# Nanobody variants against PTS system cellobiose-specific component IIB

Target, PTS system cellobiose-specific component IIB (Terrabacteria group): MTKIVLVCSAGMSTSLLMNKMEEYAQTIHLDLDVVAYPIAEVNEKGQDADVVFLGPQVRFNLNKVQQAFPDKPVEAINIQDYGMMNGKNVVKHALELLEKNRG

Starting nanobody, numbered sequentially: QVQLQESGGGLVQPGGSLRLSCAASGFILGDYFMSWVRQAPGEGREWVSGIVPGTDVKDYADSVKGRFTIARDNVKNTLYLLMDSLKSDDTAVYYCAKLPGEDEDVPESEIHSWGQGTQVTVSS

Predicted structure:
């Protein structure tokens, strides 16, 4: 099971991005659990995540969230991938990050 | 009702410049993630640029970085794409696109609200 946490705020649509990510995961037979939470909940809800992605509106929080989770990948979502709802590329990038973080 | 109206396209020589406009009505443009997307004949849509709501954070596709500038005028409720150093590869219909807000529950087919597009043709 790969667990991805998306961190969001008002004015961004993350539920659709999650659906696109899940569609791609099914095509490659990846056991994926992706859930979105508000930035205020990230310290609690990010604890069991394998990867944490921040939406574009909360990207100013990147360093703070990275400091909270120094042993797992934390990145801002690529703005182009968000704009086109490219869930496939978001999942591919998450898997690349996990491969690099194997230790 | 959300409406987006692109304008400013036309025929231009290589190296030329154009400014595209996207007039928005039915919503406050600065509250939403807005993008420019283009489509050349026989090709899929290519994301060109986007601007994050509530900030002036913006990004560009590598193919246009350094040549195009996205801008937002909240007083006129209008999105702009300033295009410089145009090349033949920039020939396309350009659309502005609005993403829904986090609290908006929309069908997948309605995720992007699109304008009708404006044609840019770069030809000598």
């Amino acid at each position: 099971m790969t667990k991805i946490v998306l961190v969001c705020s008002a004015g961004m649509s993350t539920s659709l991005l999650m659906n696109k990510m899940e569609e791609y995961a099914q095509t490659i037979h990846l056991d994926l659990d992706v859930v979105a939470y508000p930035i205020a909940e990230v310290n609690e809800k990010g604890q069991d995540a394998d990867v944490v992605f921040l939406g574009p509106q909360v990207r100013f929080n990147l360093n703070k969230v990275q400091q909270a989770f120094p042993d797992k990948p934390v990145e801002a979502i690529n703005i182009q991938d968000y704009g086109m709802m490219n869930g496939k590329n978001v999942v591919k990038h998450a898997l690349e990050l996990l491969e690099k973080n194997r230790g | 009702q959300v409406q987006l109206q692109e304008s400013g396209g036309g025929l231009v020589q290589p190296g030329g410049s154009l400014r595209l406009s996207c007039a928005a009505s039915g919503f406050i443009l600065g509250d939403y993630f807005m993008s420019w997307v283009r489509q050349a004949p026989g090709e899929g849509r290519e994301w060109v640029s986007g601007i994050v709501p509530g900030t002036d954070v913006k990004d560009y596709a590598d193919s246009v970085k350094g040549r195009f500038t996205i801008a937002r005028d909240n007083v006129k409720n209008t999105l702009y794409l300033l295009m410089d150093s145009l090349k033949s590869d920039d020939t396309a219909v350009y659309y502005c696109a609005k993403l829904p807000g986090e609290d908006e529950d929309v069908p997948e087919s309605e995720i992007h609200s699109w304008g009708q597009g404006t044609q840019v043709t770069v030809s000598s």

All structures and outcomes described here were computed, and none was measured.

## CDR3 and adjoining CDR2 positions

For I111F, the prediction was flat binding, so the starting nanobody remained the baseline. In CDR3, Ile111 had rested against target Leu16. Phenylalanine kept that contact and reached target Met85, but binder Leu99 lost Met85 and binder Glu102 lost a backbone hydrogen bond to target Met12. These changes may have cancelled out.

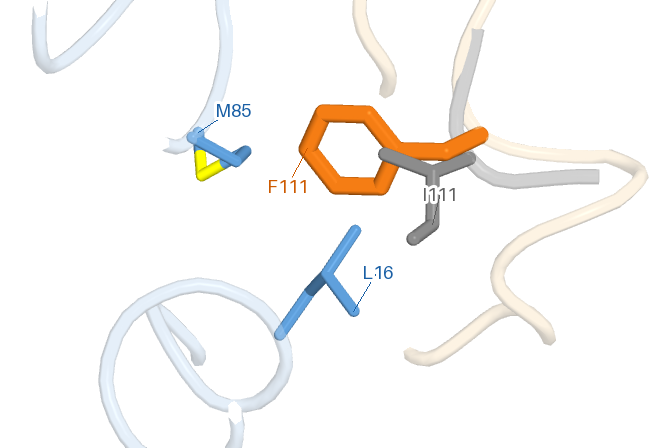
The I111F swap, with the old side chain in gray, the new one in orange, and target Leu16 and Met85 in blue. These views use one predicted model apiece and draw its polar contacts as dashes; only those that persist from model to model count as bonds in the text.

Compared with the baseline, the variant carrying G101L showed about the same predicted affinity and was not kept. Gly101 in CDR3 had grazed target Met12 and Ser13, whereas leucine lay against Gly11. Binder Glu102 traded hydrogen bonds with target Ala10 and Met12 for bonds with Gly11 and Thr14, suggesting a rearrangement without net benefit.

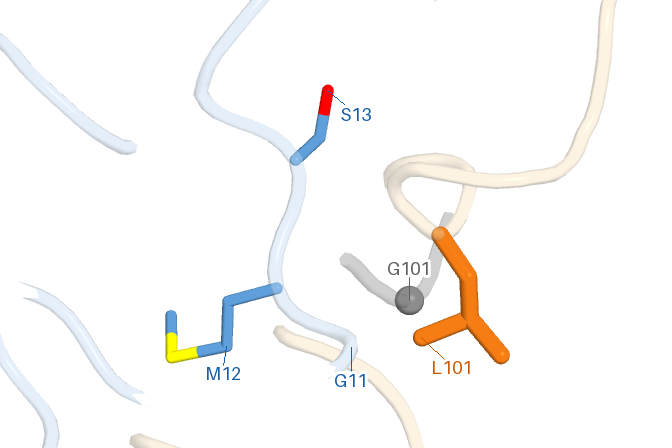
G101L beside target Gly11, Met12 and Ser13.

With P53T, L99I and E102Y, the modelled complex seemed far more loosely bound, and the swaps were dropped. Pro53 in CDR2 had contacted target Gln57, while in CDR3 Leu99 had covered target Tyr82, Gly83 and Met85 and Glu102 had hydrogen-bonded to the target backbone at Ser9 and Ala10. The variant could not be placed reliably. Losing the glutamate was a plausible cause, although no swap was isolated.

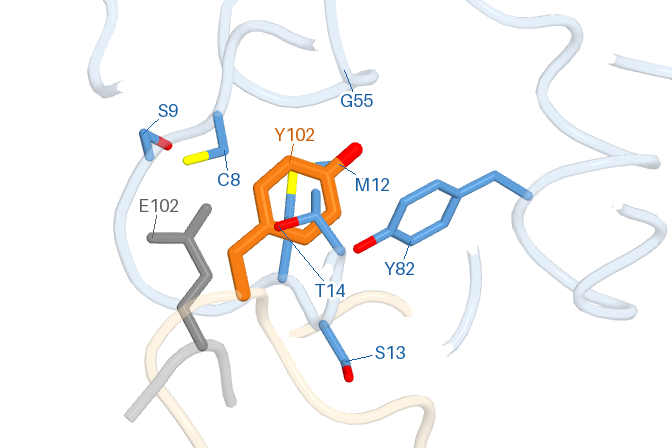
E102Y overlaid on the earlier pose, with target residues including Cys8, Ser9, Met12 and Thr14.

Adding V57L, G101H and E108D was expected to make binding tighter, and this variant became the baseline. Leu57 in CDR2 preserved valine's contact with target Arg59, and His101 only brushed target Gly11 and Ser13. In CDR3, the shorter Asp108 gave up packing against target Leu16 and Lys20 and the Lys20 salt bridge, while staying near the like-charged Glu23. Binder Glu102 exchanged its bonds to target Ala10 and Met12 for bonds to the backbone of Gly11, Thr14 and Ser15. That shift may have helped, but no single swap could be credited.

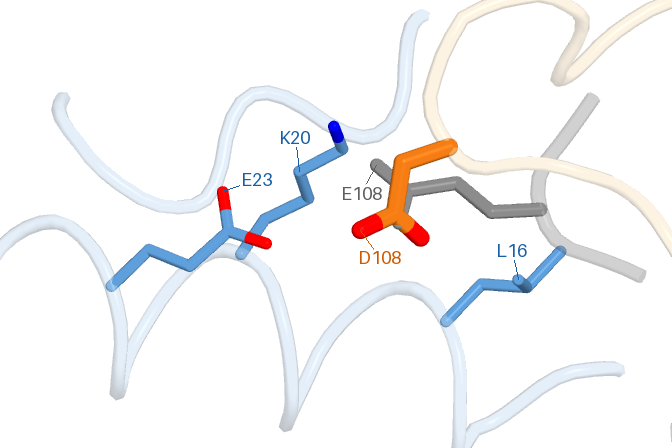
E108D with target Leu16, Lys20 and Glu23.

For E102R, predicted binding was sharply down, and glutamate stayed. Binder Glu102 had hydrogen-bonded to the target backbone at Gly11, Thr14 and Ser15 and to the Ser15 side chain, whereas arginine yielded no dependable pose. Target Thr14 and Ser15 lay at the start of a helix, where exposed backbone NH groups generally welcome an anion, so a long, positive side chain probably fitted poorly.

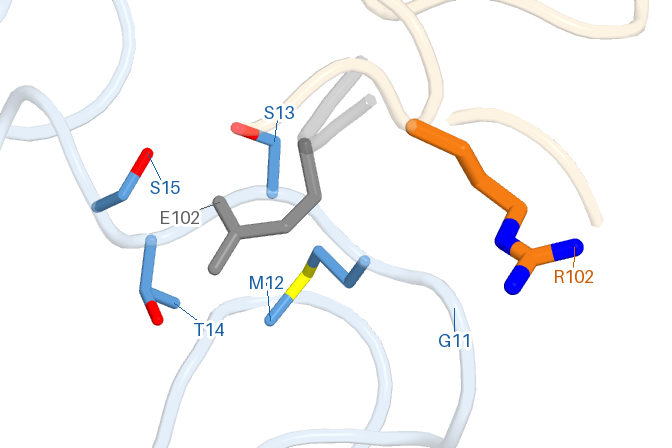
E102R beside the target segment from Gly11 to Ser15.

Relative to the baseline, the D105E variant showed essentially no change in computed affinity and was set aside. Neither acid at this CDR3 position made lasting contact with the target, so the extra methylene presumably had nothing to engage.

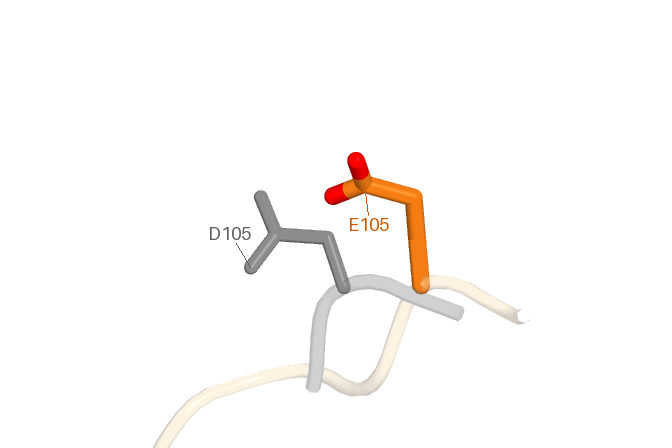
D105E, with no target residue close enough to draw.

With I111P, the predicted complex seemed more tightly bound, and the swap was carried forward. Proline retained the contact with target Leu16 but lost one with Met85 that isoleucine had made in this baseline. Elsewhere, binder Val37 reached target Met84 and binder Leu57 reached target Ile79. Since the larger phenylalanine had brought no gain, proline may have acted by restraining CDR3 rather than by covering more surface.

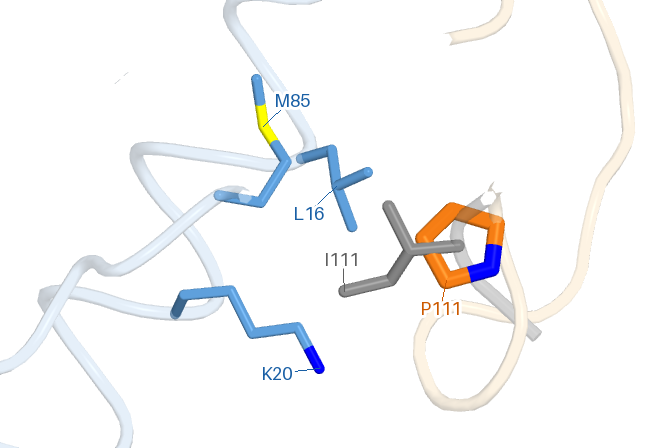
I111P with target Leu16, Lys20 and Met85.

## CDR1, CDR2 and the surface around target Ile79

Adding G30R was predicted to leave binding about the same, and the baseline stood. Neither glycine nor arginine at this CDR1 position engaged the target steadily, which probably explained why the added charge mattered little.

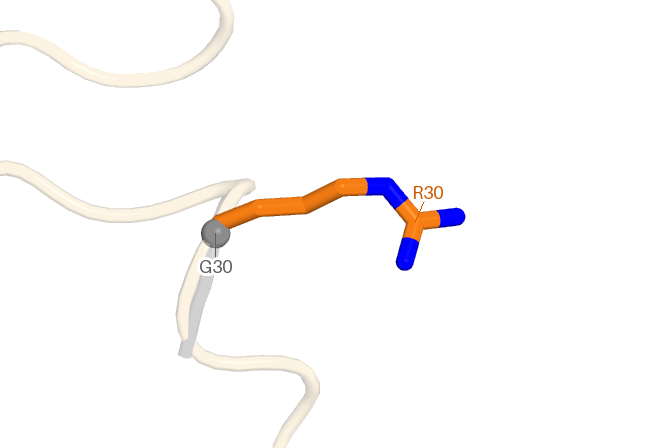
G30R, with no target residue within drawing distance.

For F33V, computed binding was up, and valine entered the baseline. Phe33 in CDR1 had spanned target Ile79, Tyr82 and Gly83, of which valine retained only Tyr82. Binder Trp47 and Val52 now settled against Ile79, although binder Pro53 lost target Met12. Removing the aromatic ring may have let neighbouring side chains approach the target helix.

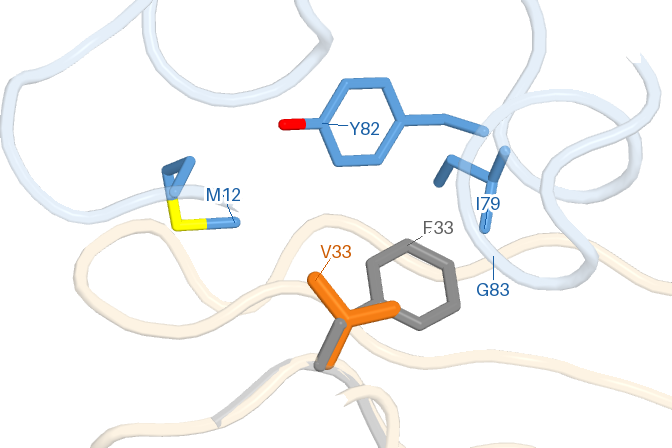
F33V with target Met12, Ile79, Tyr82 and Gly83.

Against the baseline, the variant carrying D59Y showed a large loss of predicted affinity and was discarded. Asp59 in CDR2 had lain against target Ile79, and with tyrosine the binder had no well-defined placement. An aromatic ring can suit a nonpolar partner, but here it may have lacked room.

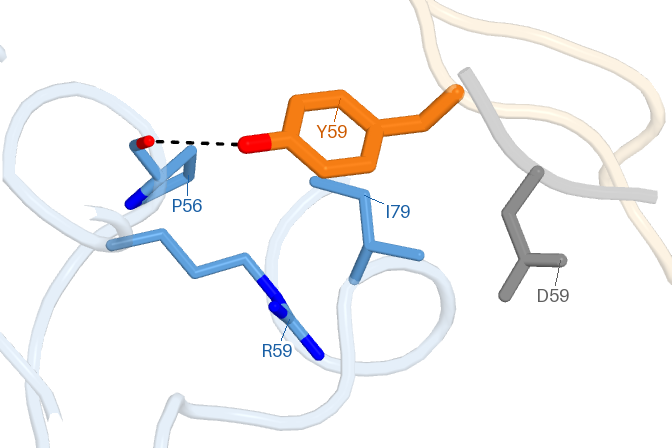
D59Y with target Pro56, Arg59 and Ile79.

With I51M, L99I and P111H, the modelled complex seemed much looser, and none of the swaps was retained. Binder Ile51 in CDR2 had skimmed target Ile79, binder Leu99 had contacted target Ser13, Tyr82 and Met85, and binder Pro111 had met target Leu16. No reliable pose emerged. Removing the proline or moving the branch point at position 99 could have disturbed CDR3, but the effects were not separable.

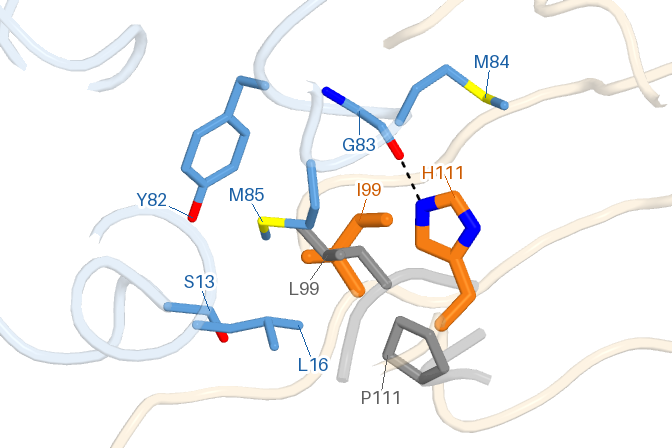
L99I and P111H with target Ser13, Leu16 and Tyr82 through Met85.

Adding V33L was expected to tighten binding, and the variant became the baseline. Valine had touched target Tyr82, whereas leucine lay against Gly83. Glycine leaves a helix surface open, and leucine may have reached it without the bulk of phenylalanine, although this exchange of contacts alone did not explain the gain.

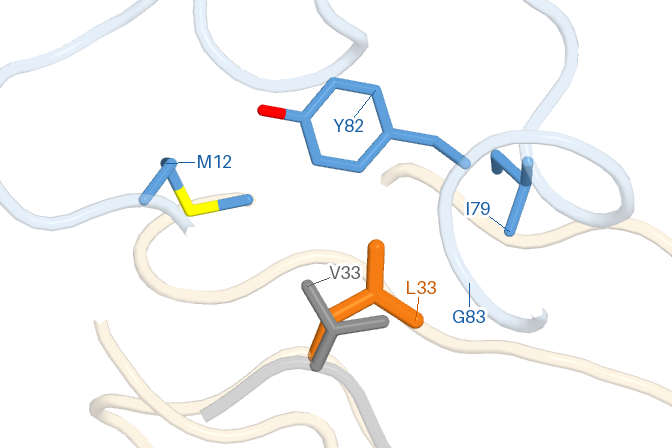
V33L with target Met12, Ile79, Tyr82 and Gly83.

For G50Y, L57W and H112Q together, predicted binding fell steeply, leaving the baseline unchanged. In CDR2, Gly50 had lightly touched target Ile79, and Leu57 had contacted target Pro56, Arg59 and Ile79. His112 in CDR3 had hydrogen-bonded to the backbone of target Gly83 and rested on Met84. The variant's position was uncertain. The new rings may have crowded Ile79, though losing the histidine could also have contributed.

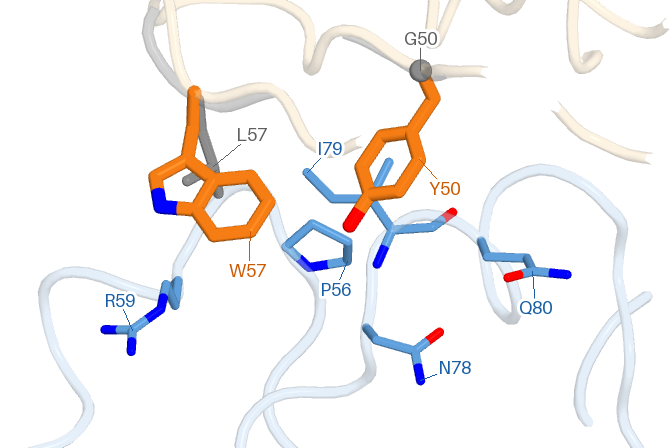
L57W and G50Y overlaid on the earlier pose, with target Pro56, Arg59, Asn78, Ile79 and Gln80.

Compared with the baseline, the binder carrying G50A alone showed a large drop in computed affinity, so glycine was kept. Alanine still only grazed target Ile79, but framework Trp47 lost its packing against that residue. Even a methyl group may have been enough to disturb the tryptophan, consistent with the result for the variant containing Tyr50.

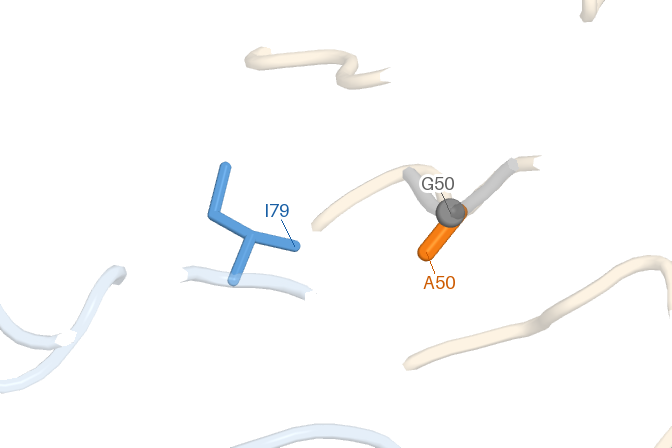
G50A beside target Ile79.

## The target loops at Gly11 and Pro56

With E102P, the predicted complex seemed far more loosely bound, and the swap was rejected. Proline touched target Ser13 but made none of glutamate's hydrogen bonds to Gly11, Thr14 and Ser15, and binder Pro100 lost its backbone bond to Ser13. Proline has neither a carboxylate nor a backbone NH. Because arginine had kept the NH and also fared badly, the carboxylate was the likelier requirement.

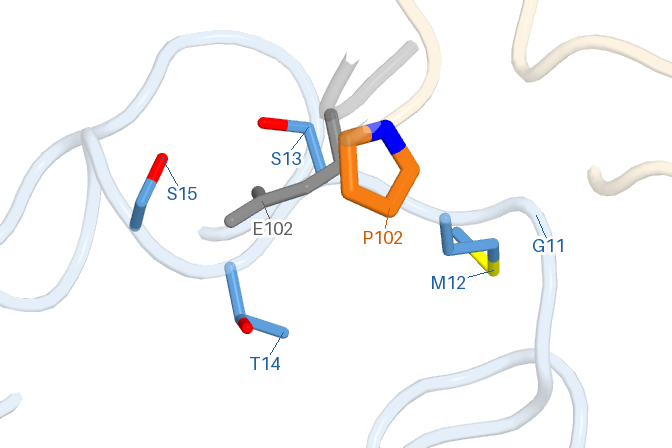
E102P beside the target segment from Gly11 to Ser15.

Adding V52T was expected to weaken binding, and valine remained. Val52 in CDR2 had nestled among target Pro56, Gln57 and Ile79, and threonine lost the Gln57 contact. The two side chains are similar in shape, so the cost probably came from placing a hydroxyl in largely nonpolar packing.

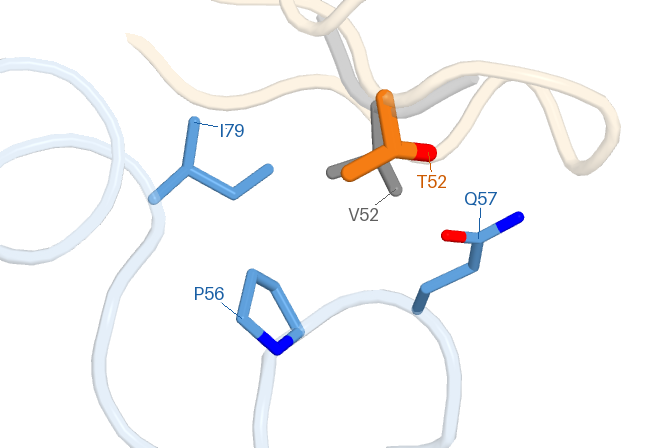
V52T with target Pro56, Gln57 and Ile79.

## The whole interface

The best design carried F33L, V57L, G101H, E108D and I111P, and was predicted to bind far better than the starting nanobody.

Final sequence: QVQLQESGGGLVQPGGSLRLSCAASGFILGDYLMSWVRQAPGEGREWVSGIVPGTDLKDYADSVKGRFTIARDNVKNTLYLLMDSLKSDDTAVYYCAKLPHEDEDVPDSEPHSWGQGTQVTVSS

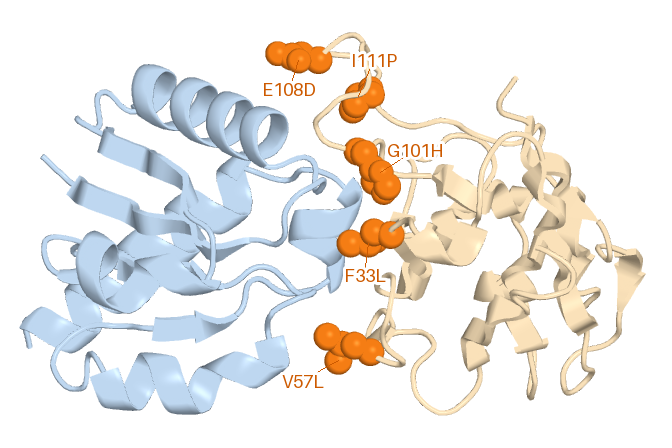
The final complex, with the target in pale blue, the binder in pale orange and side chains that differ from the start as orange spheres.

The predictions favored a polar anchor beside closely fitted nonpolar packing. The anchor was binder Glu102, hydrogen-bonded to target Gly11, Thr14 and Ser15. Around target Pro56 and the stretch from Ile79 to Met85, the favored binder presented aliphatic side chains: Leu33, Val52, Leu57 and Leu99, of which only the first two were tested singly. Proline was preferred at binder position 111, against target Leu16, and glycine at position 50, apparently leaving room for Trp47. Binder Val37, Trp47, His112 and Trp114 surrounded target Met84, and binder Asp108 ended up hydrogen-bonded to target Asn19 and Lys20, although their separate contributions were not established.

The predictions argued against replacing binder Glu102, enlarging Gly50, making position 52 polar or placing an aromatic ring at position 33 or 59. Swaps at positions 30 and 105, which lacked steady target contacts, offered no predicted gain.